# Mutations in a minibinder against Cas1

The target is the CRISPR-associated endonuclease Cas1 from Cyanophyceae.

Target sequence: MSPLPISPTPSYKGTAATRYFLGLGQLIKHPEFTFTKRTRRPPTDPVNSLLSFGYTLLFNNVLSLLRVEGLNPYLGNLHRSDRPEAQLAFDLMEEFRSPIVDTLVLQQINQNVFSLEDFTPPNEAGGVYLIDSARKRFLQAFEKRIMSEIQHPDSNQAVPYRQAIVLQLRRYKQCLQTGAIYEPFRRAT

Starting binder: MSEIEKKINELIEKGDFESAKKLLILSNDEEIAEKAKEKYKEKKKKNTESSIEFDLFIRFMLGEDDE

The two are predicted to dock like this:
Amino acid sequence: MSPLPISPTPSYKGTAATRYFLGLGQLIKHPEFTFTKRTRRPPTDPVNSLLSFGYTLLFNNVLSLLRVEGLNPYLGNLHRSDRPEAQLAFDLMEEFRSPIVDTLVLQQINQNVFSLEDFTPPNEAGGVYLIDSARKRFLQAFEKRIMSEIQHPDSNQAVPYRQAIVLQLRRYKQCLQTGAIYEPFRRAT
Amino acid sequence: MSEIEKKINELIEKGDFESAKKLLILSNDEEIAEKAKEKYKEKKKKNTESSIEFDLFIRFMLGEDDE
């Protein structure tokens, strides 16, 4: 189960996002790592650096799966074909980033996979980044995570997270064809 | 200029955006990504599927996705 439930409503913006990330930081058990808020442009601490890298990896997977499934990101809303946007890719990110990335980051930190030496000192802009060896280690963990199996709520079968994303893409495609209401991904309780 | 940055610029110049994206992921460096974005803007003449996906990817990597 994700640390915090994901609403089927809007993205992690504003007060809800602030409370979510504060709660995520409360679950960190490693004494050297603290996290109280999401920062980017640049990420300003090791936890934020891991989150940013993980979100980048997930977004690349989402874009690739859109292409494989024949969904054009420029048709993010078929009722508005004159707007080439990646709205679908962004919506899928909101559904999957907590159960795939946030959970992985928390697990890796609490299992002592990383130390402060795995990150650069802050640069002039305050940015903190993984060093090369640590980045490879996290990438390997991410690849394992996205292929890890969950009990899918619709199929009653264990499927990898990557397949769960494919199933959501196919549901979206079907909703476009039928006019049915799209239901976001929820991990079974 | 690092070797990975030079390689990314070469790949963008050739229009090989999939390879450029892979190297950007490996570097995961905001300064390299900013420079790649500027190189992409200089090169961009016509939107292809791969170039537009690259643009979306790099915008996301730089945190420009909350608009």

All structures and changes in binding described here are predicted, not measured.

## Round 1: tyrosine in place of Asp65

With tyrosine in place of binder Asp65, predicted binding is, in a word, better. This loop position gives up a salt bridge to target Arg40 but still lies against target Phe90, which may prefer an uncharged neighbor. Binder Glu64 now pairs with target Arg41. The variant becomes the parent, the design on which further mutations are made.

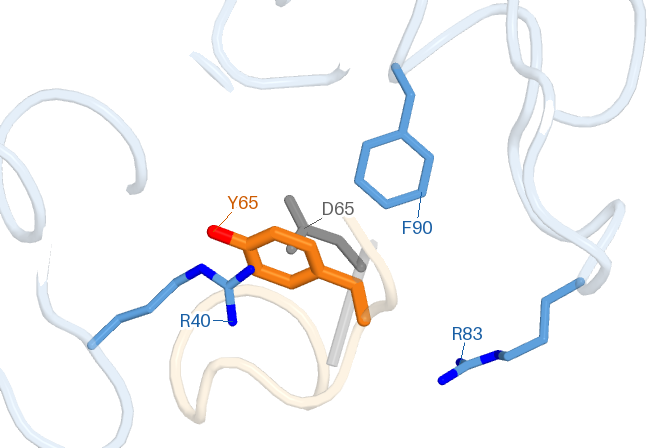
Tyrosine in place of Asp65 near target Arg40, Arg83 and Phe90, with the old side chain gray, the new one orange and target residues blue. Only one of the repeated predictions is pictured each time, with dashes for its possible hydrogen bonds; some don't hold up in repeat predictions, and the text doesn't count them.

## Round 2: histidine in place of Arg59, lysine in place of Tyr65

For this double variant, the predicted strength of binding shrinks sharply. No reliable binding arrangement emerges. Binder Arg59 has no stable contact in the parent, whereas Tyr65 rests on target Phe90. Lysine there may be repelled by nearby target arginines, though the mutations cannot be separated. The parent stays.

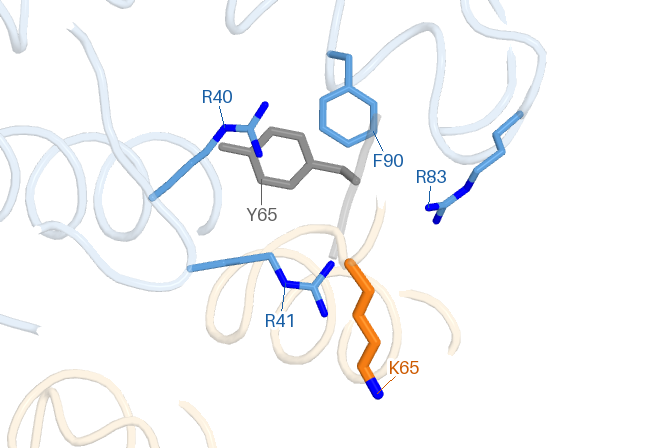
Lysine in place of Tyr65, overlaid on the parent's pose, with target Arg40, Arg41, Arg83 and Phe90.

## Round 3: leucine in place of Ile52

Following this mutation, the binder is expected to bind less tightly. Either side chain, in the binder's fourth helix, meets target Tyr74, so local contacts do not explain the decline. Farther away, binder Met61 loses touch with target Thr56. Ile52 is retained.

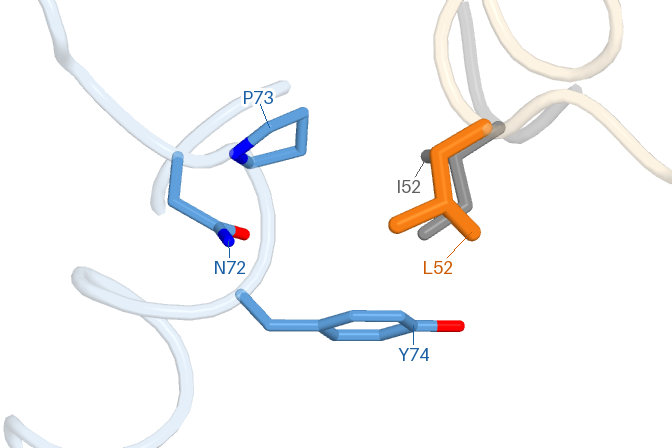
Leucine in place of Ile52 beside target Asn72, Pro73 and Tyr74.

## Round 4: arginine in place of Ile25, histidine in place of Tyr65

Together, these mutations are predicted to destabilize the complex severely. The binder cannot be placed with confidence. In the parent, Ile25 of the second helix sits against target Phe53, Leu57 and Asn60, a largely nonpolar patch that probably suits arginine poorly. Histidine may also serve target Phe90 less well than tyrosine. Neither is kept.

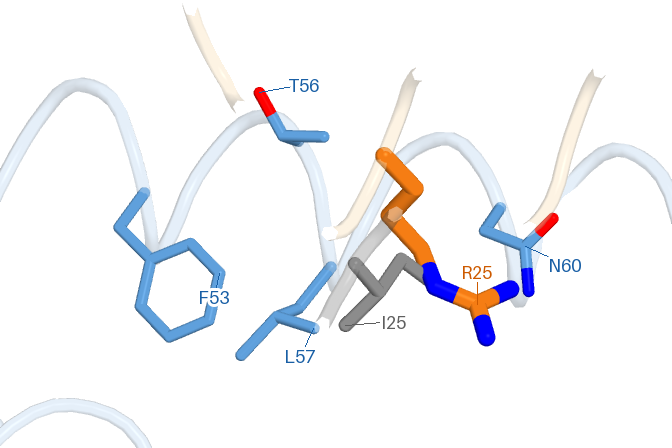
Arginine in place of Ile25, with target Phe53, Thr56, Leu57 and Asn60.

## Round 5: leucine in place of Tyr65

The leucine variant is predicted to gain affinity for the target. Binder residue 65 keeps its contact with target Phe90 and adds a backbone hydrogen bond to target Arg40. A compact hydrophobic side chain may cover the ring while letting the loop settle closer. Leu65 is carried forward.

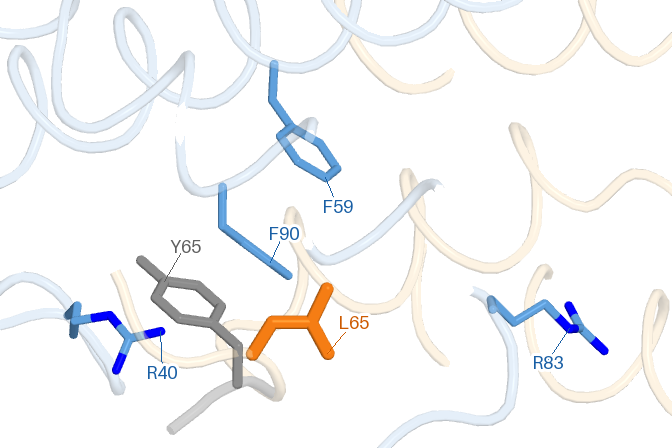
Leucine in place of Tyr65 among target Arg40, Phe59, Arg83 and Phe90.

## Round 6: leucine in place of Met61

Predicted affinity with leucine in place of Met61 is compromised. Methionine reaches from the fourth helix to target Thr56, which the shorter, branched leucine only grazes. Binder Arg59 gains a hydrogen bond to target Tyr74, but binder Ser27 loses its backbone bond to target Arg135. Met61 remains.

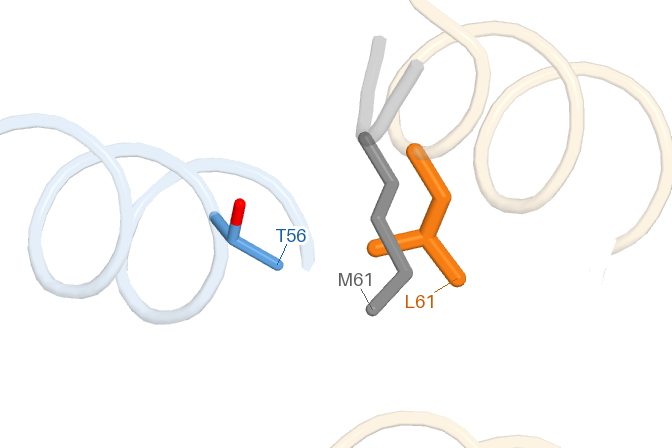
Leucine in place of Met61 opposite target Thr56.

## Round 7: isoleucine in place of Leu56

The predicted effect of isoleucine at binder position 56 is easily summed up: much worse. It meets target Phe59, Leu63 and Ala86 as leucine does, and adds Tyr74, while binder Met61 slips off target Thr56. These contacts hardly explain so large a drop. Branching next to the backbone may fit this helical site poorly. The parent is unchanged.

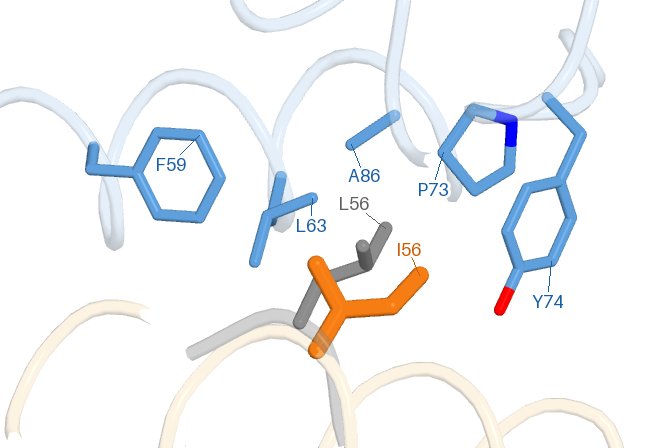
Isoleucine in place of Leu56, with target Phe59, Leu63, Pro73, Tyr74 and Ala86.

## Round 8: serine in place of Met61, threonine in place of Glu67

For this variant, the computed strength of binding falls. Serine, like leucine earlier, scarcely reaches target Thr56. At the binder's C-terminus, threonine forfeits the glutamate's salt bridges to target Arg38 and Arg40 and its packing against target Tyr55. Either loss could matter, and both mutations are dropped.

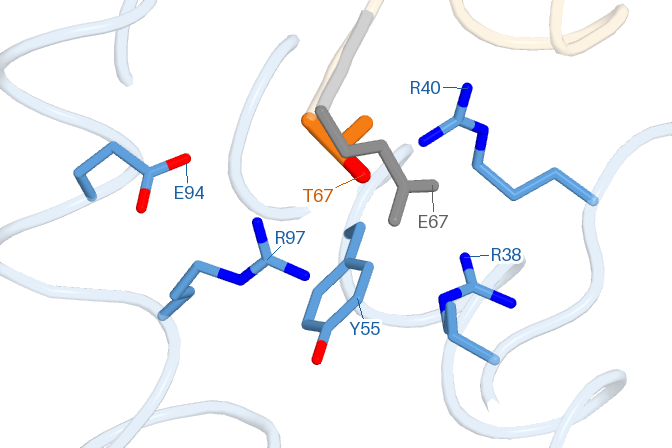
Threonine in place of Glu67, with target Arg38, Arg40, Tyr55, Glu94 and Arg97.

## Round 9: aspartate in place of Asn28, proline in place of Glu30

Following these mutations, the binder is predicted to hold the target more tightly. Aspartate, in the loop after the second helix, keeps asparagine's contacts with target Phe53 and Arg135. Proline packs against target Tyr129, to which glutamate makes a hydrogen bond. Proline often suits both aromatic faces and helix starts, but its share is not isolated. Both enter the parent.

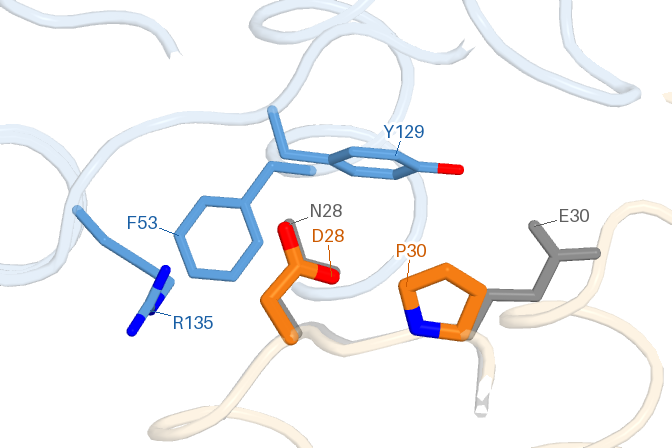
Aspartate in place of Asn28 and proline in place of Glu30, with target Phe53, Tyr129 and Arg135.

## Round 10: valine in place of Ile25, methionine in place of Leu26, methionine in place of Phe57

The three mutations are predicted to stabilize the complex. Binder residue 25 moves from target Phe53 and Leu57 to Thr56 and Asn60. Binder Met26 covers target Phe53 and Leu139 while preserving the backbone bond to Arg135. Binder Met57 retains target Thr56 and Asn60 and also reaches Phe59. Flexible methionines may follow this surface more closely. All three are adopted.

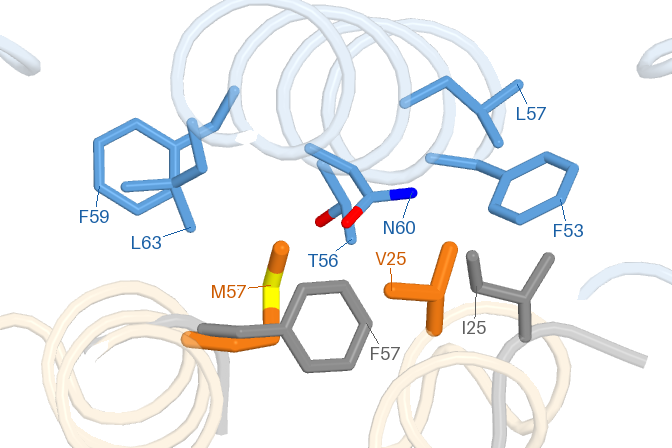
Methionine in place of Phe57 and valine in place of Ile25, with target Phe53, Thr56, Phe59 and Asn60.

## Round 11: methionine in place of Arg59

This variant is expected to lose affinity for the target. In the current parent, binder Arg59 forms a salt bridge with target Glu85, whereas uncharged methionine finds no lasting partner. The bridge from binder Glu53 to target Arg67 also disappears. Positive charge appears useful here, and Arg59 stays.

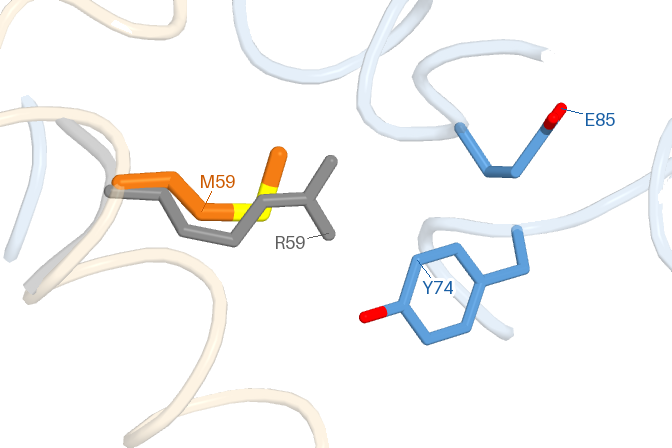
Methionine in place of Arg59 near target Tyr74 and Glu85.

## Round 12: tyrosine in place of Asp29, glutamine in place of Glu67

Predicted affinity for this pair is essentially unaltered. Tyrosine lies against target Tyr129, which aspartate only brushes, while glutamine gives up the terminal salt bridge to target Arg40. The effects may cancel, or both may be small. The parent is retained.

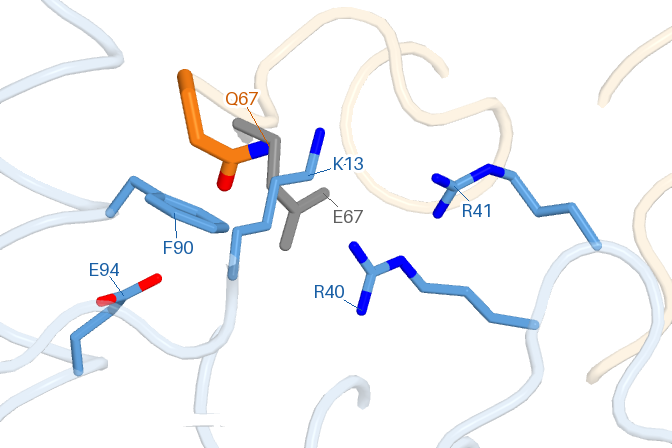
Glutamine in place of Glu67, with target Lys13, Arg40, Arg41 and Glu94.

## Round 13: phenylalanine in place of Met57

In brief, restoring phenylalanine makes predicted binding far worse. The ring touches target Thr56 and Asn60 but misses Phe59. Binder Val25 is displaced from target Thr56 and Asn60, and binder Met26 from target Phe53. This single reversal supports a major role for Met57, whose flexibility probably lets both helices seat together. Met57 is kept.

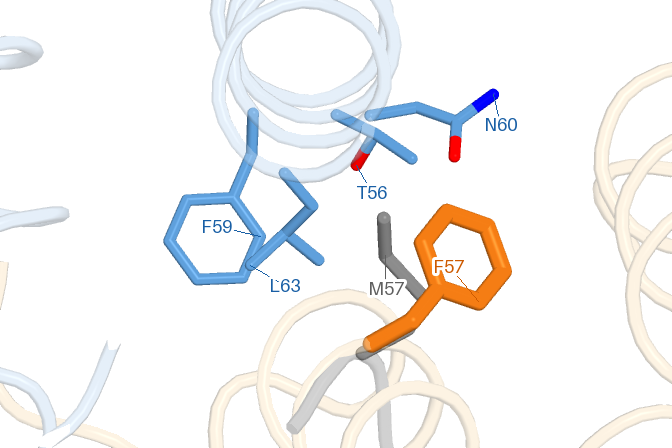
Phenylalanine in place of Met57, with target Thr56, Phe59, Asn60 and Leu63.

## Round 14: isoleucine in place of Val25, asparagine in place of Asp28

With both starting residues restored, the predicted strength of binding persists at about the parent's level. Binder residue 25 still meets target Thr56 and Asn60, and residue 28 still meets target Phe53. Both positions seem to tolerate close relatives, which hints that Pro30 matters more in round 9. Val25 and Asp28 remain.

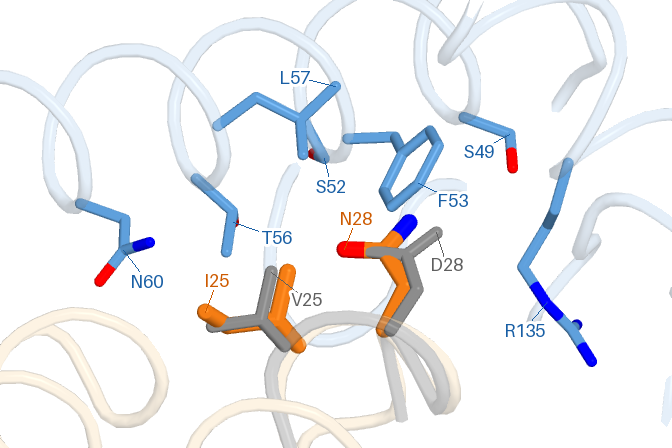
Asparagine in place of Asp28 and isoleucine in place of Val25, with target Phe53, Thr56 and Asn60.

## Round 15: serine in place of Leu56, glutamate in place of Asp66

Following these mutations, tighter binding is predicted. Serine keeps target Leu63 and Ala86, exchanging Pro73 and Tyr74 for Phe59. The longer glutamate bridges to target Arg41 as well as Arg40. Binder Asp28 gains hydrogen bonds to target Thr56 and the Phe53 backbone, and the backbone of binder Leu65 bonds to target Gln87. A smaller residue 56 may allow closer seating, although neither mutation is tested alone. Both are carried forward.

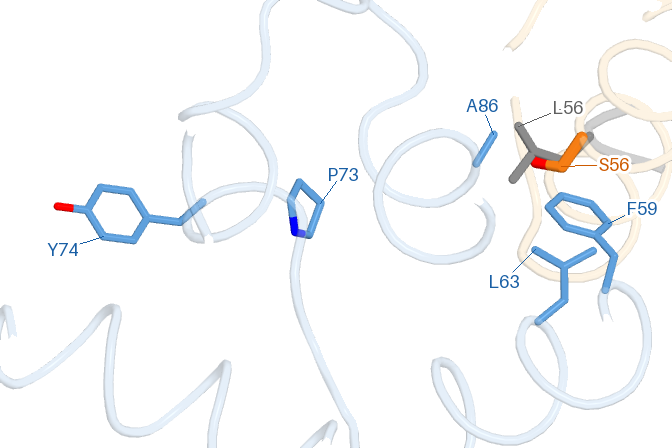
Serine in place of Leu56, with target Phe59, Leu63, Pro73, Tyr74 and Ala86.

## Round 16: valine in place of Phe60, glutamate in place of Gly63

This pair is predicted to destabilize the complex greatly. Binder Phe60 nestles among target Tyr55, Thr56, Phe59, Phe90 and Met93, of which valine reaches only Phe59. Glutamate adds salt bridges to target Arg38 and Arg40 where glycine has little contact, yet the binder shifts and Asp28 loses its hydrogen bonds. The underfilled pocket is the likelier cause, though losing glycine may also strain the loop. The parent stays.

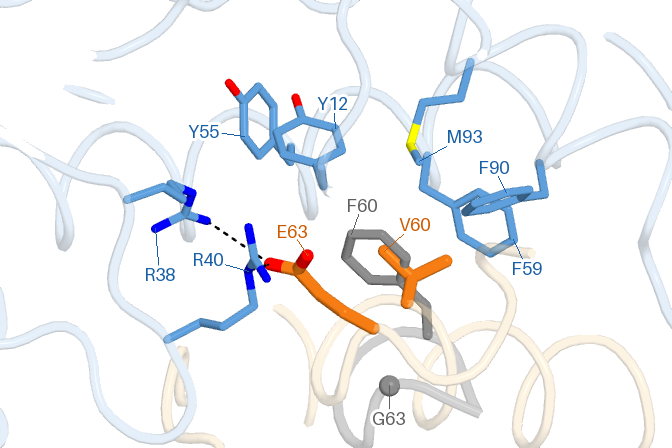
Valine in place of Phe60 and glutamate in place of Gly63, with target Arg38, Arg40, Tyr55, Phe59, Phe90 and Met93.

## Round 17: aspartate in place of Ser56, arginine in place of Glu66

The variant is predicted to lose much of its affinity. Aspartate pairs with target Arg83 but loses Phe59 and sets a charge against Leu63 and Ala86. Arginine replaces salt bridges to target Arg40 and Arg41 with positive charge close to Arg40 and Arg97. Both repulsion and charge burial may contribute, and neither mutation is kept.

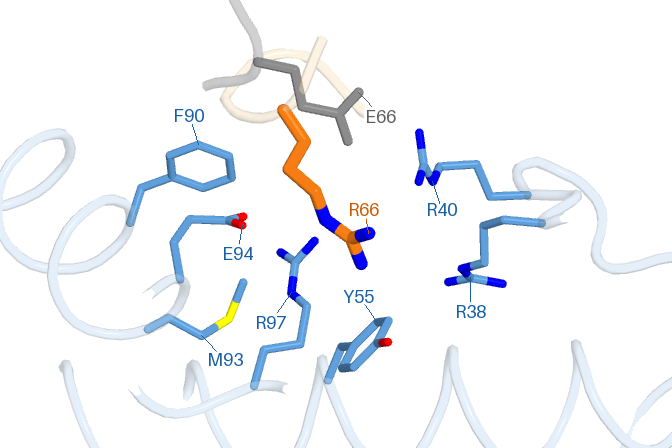
Arginine in place of Glu66, with target Arg38, Arg40, Phe90 and Arg97.

## The final design and what the target favors

The best design is that of round 15, with a confidently modelled interface and predicted binding far better than that of the starting binder.

Final binder: MSEIEKKINELIEKGDFESAKKLLVMSDDPEIAEKAKEKYKEKKKKNTESSIEFDSMIRFMLGELEE

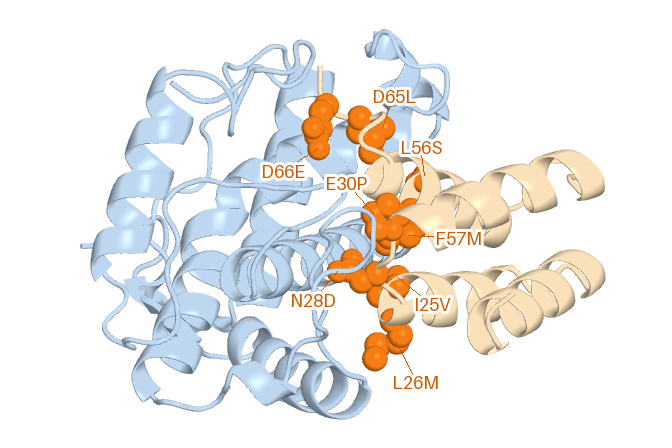
The final complex, with the target pale blue, the binder pale orange and side chains that differ from the start as orange spheres.

The predictions favor a hydrophobic center on the binder's fourth helix and the following loop. This means a large aromatic residue at 60 for the pocket around target Tyr55, Phe59 and Met93, flexible methionine at 57 over target Thr56, Phe59 and Asn60, and leucine at 65 against target Phe90. Small, uncharged serine is accommodated at 56. On the other side, binder Val25, Met26 and Pro30 supply nonpolar surfaces for target Thr56, Phe53 and Tyr129, supported by backbone bonds to target Arg135.

Around this center, the models favor complementary charges: binder Glu66 facing target Arg40 and Arg41, binder Glu18 and Glu53 facing target Arg67, and binder Arg59 near target Asp82 or Glu85.

The predictions argue against phenylalanine at 57, isoleucine at 56, leucine at 52 and shorter side chains at 61. Less certainly, since these mutations come in pairs, they disfavor a small residue at 60, charge at 25 or 56, and positive residues at 65 or 66. New salt bridges do not appear to make up for lost packing at the center.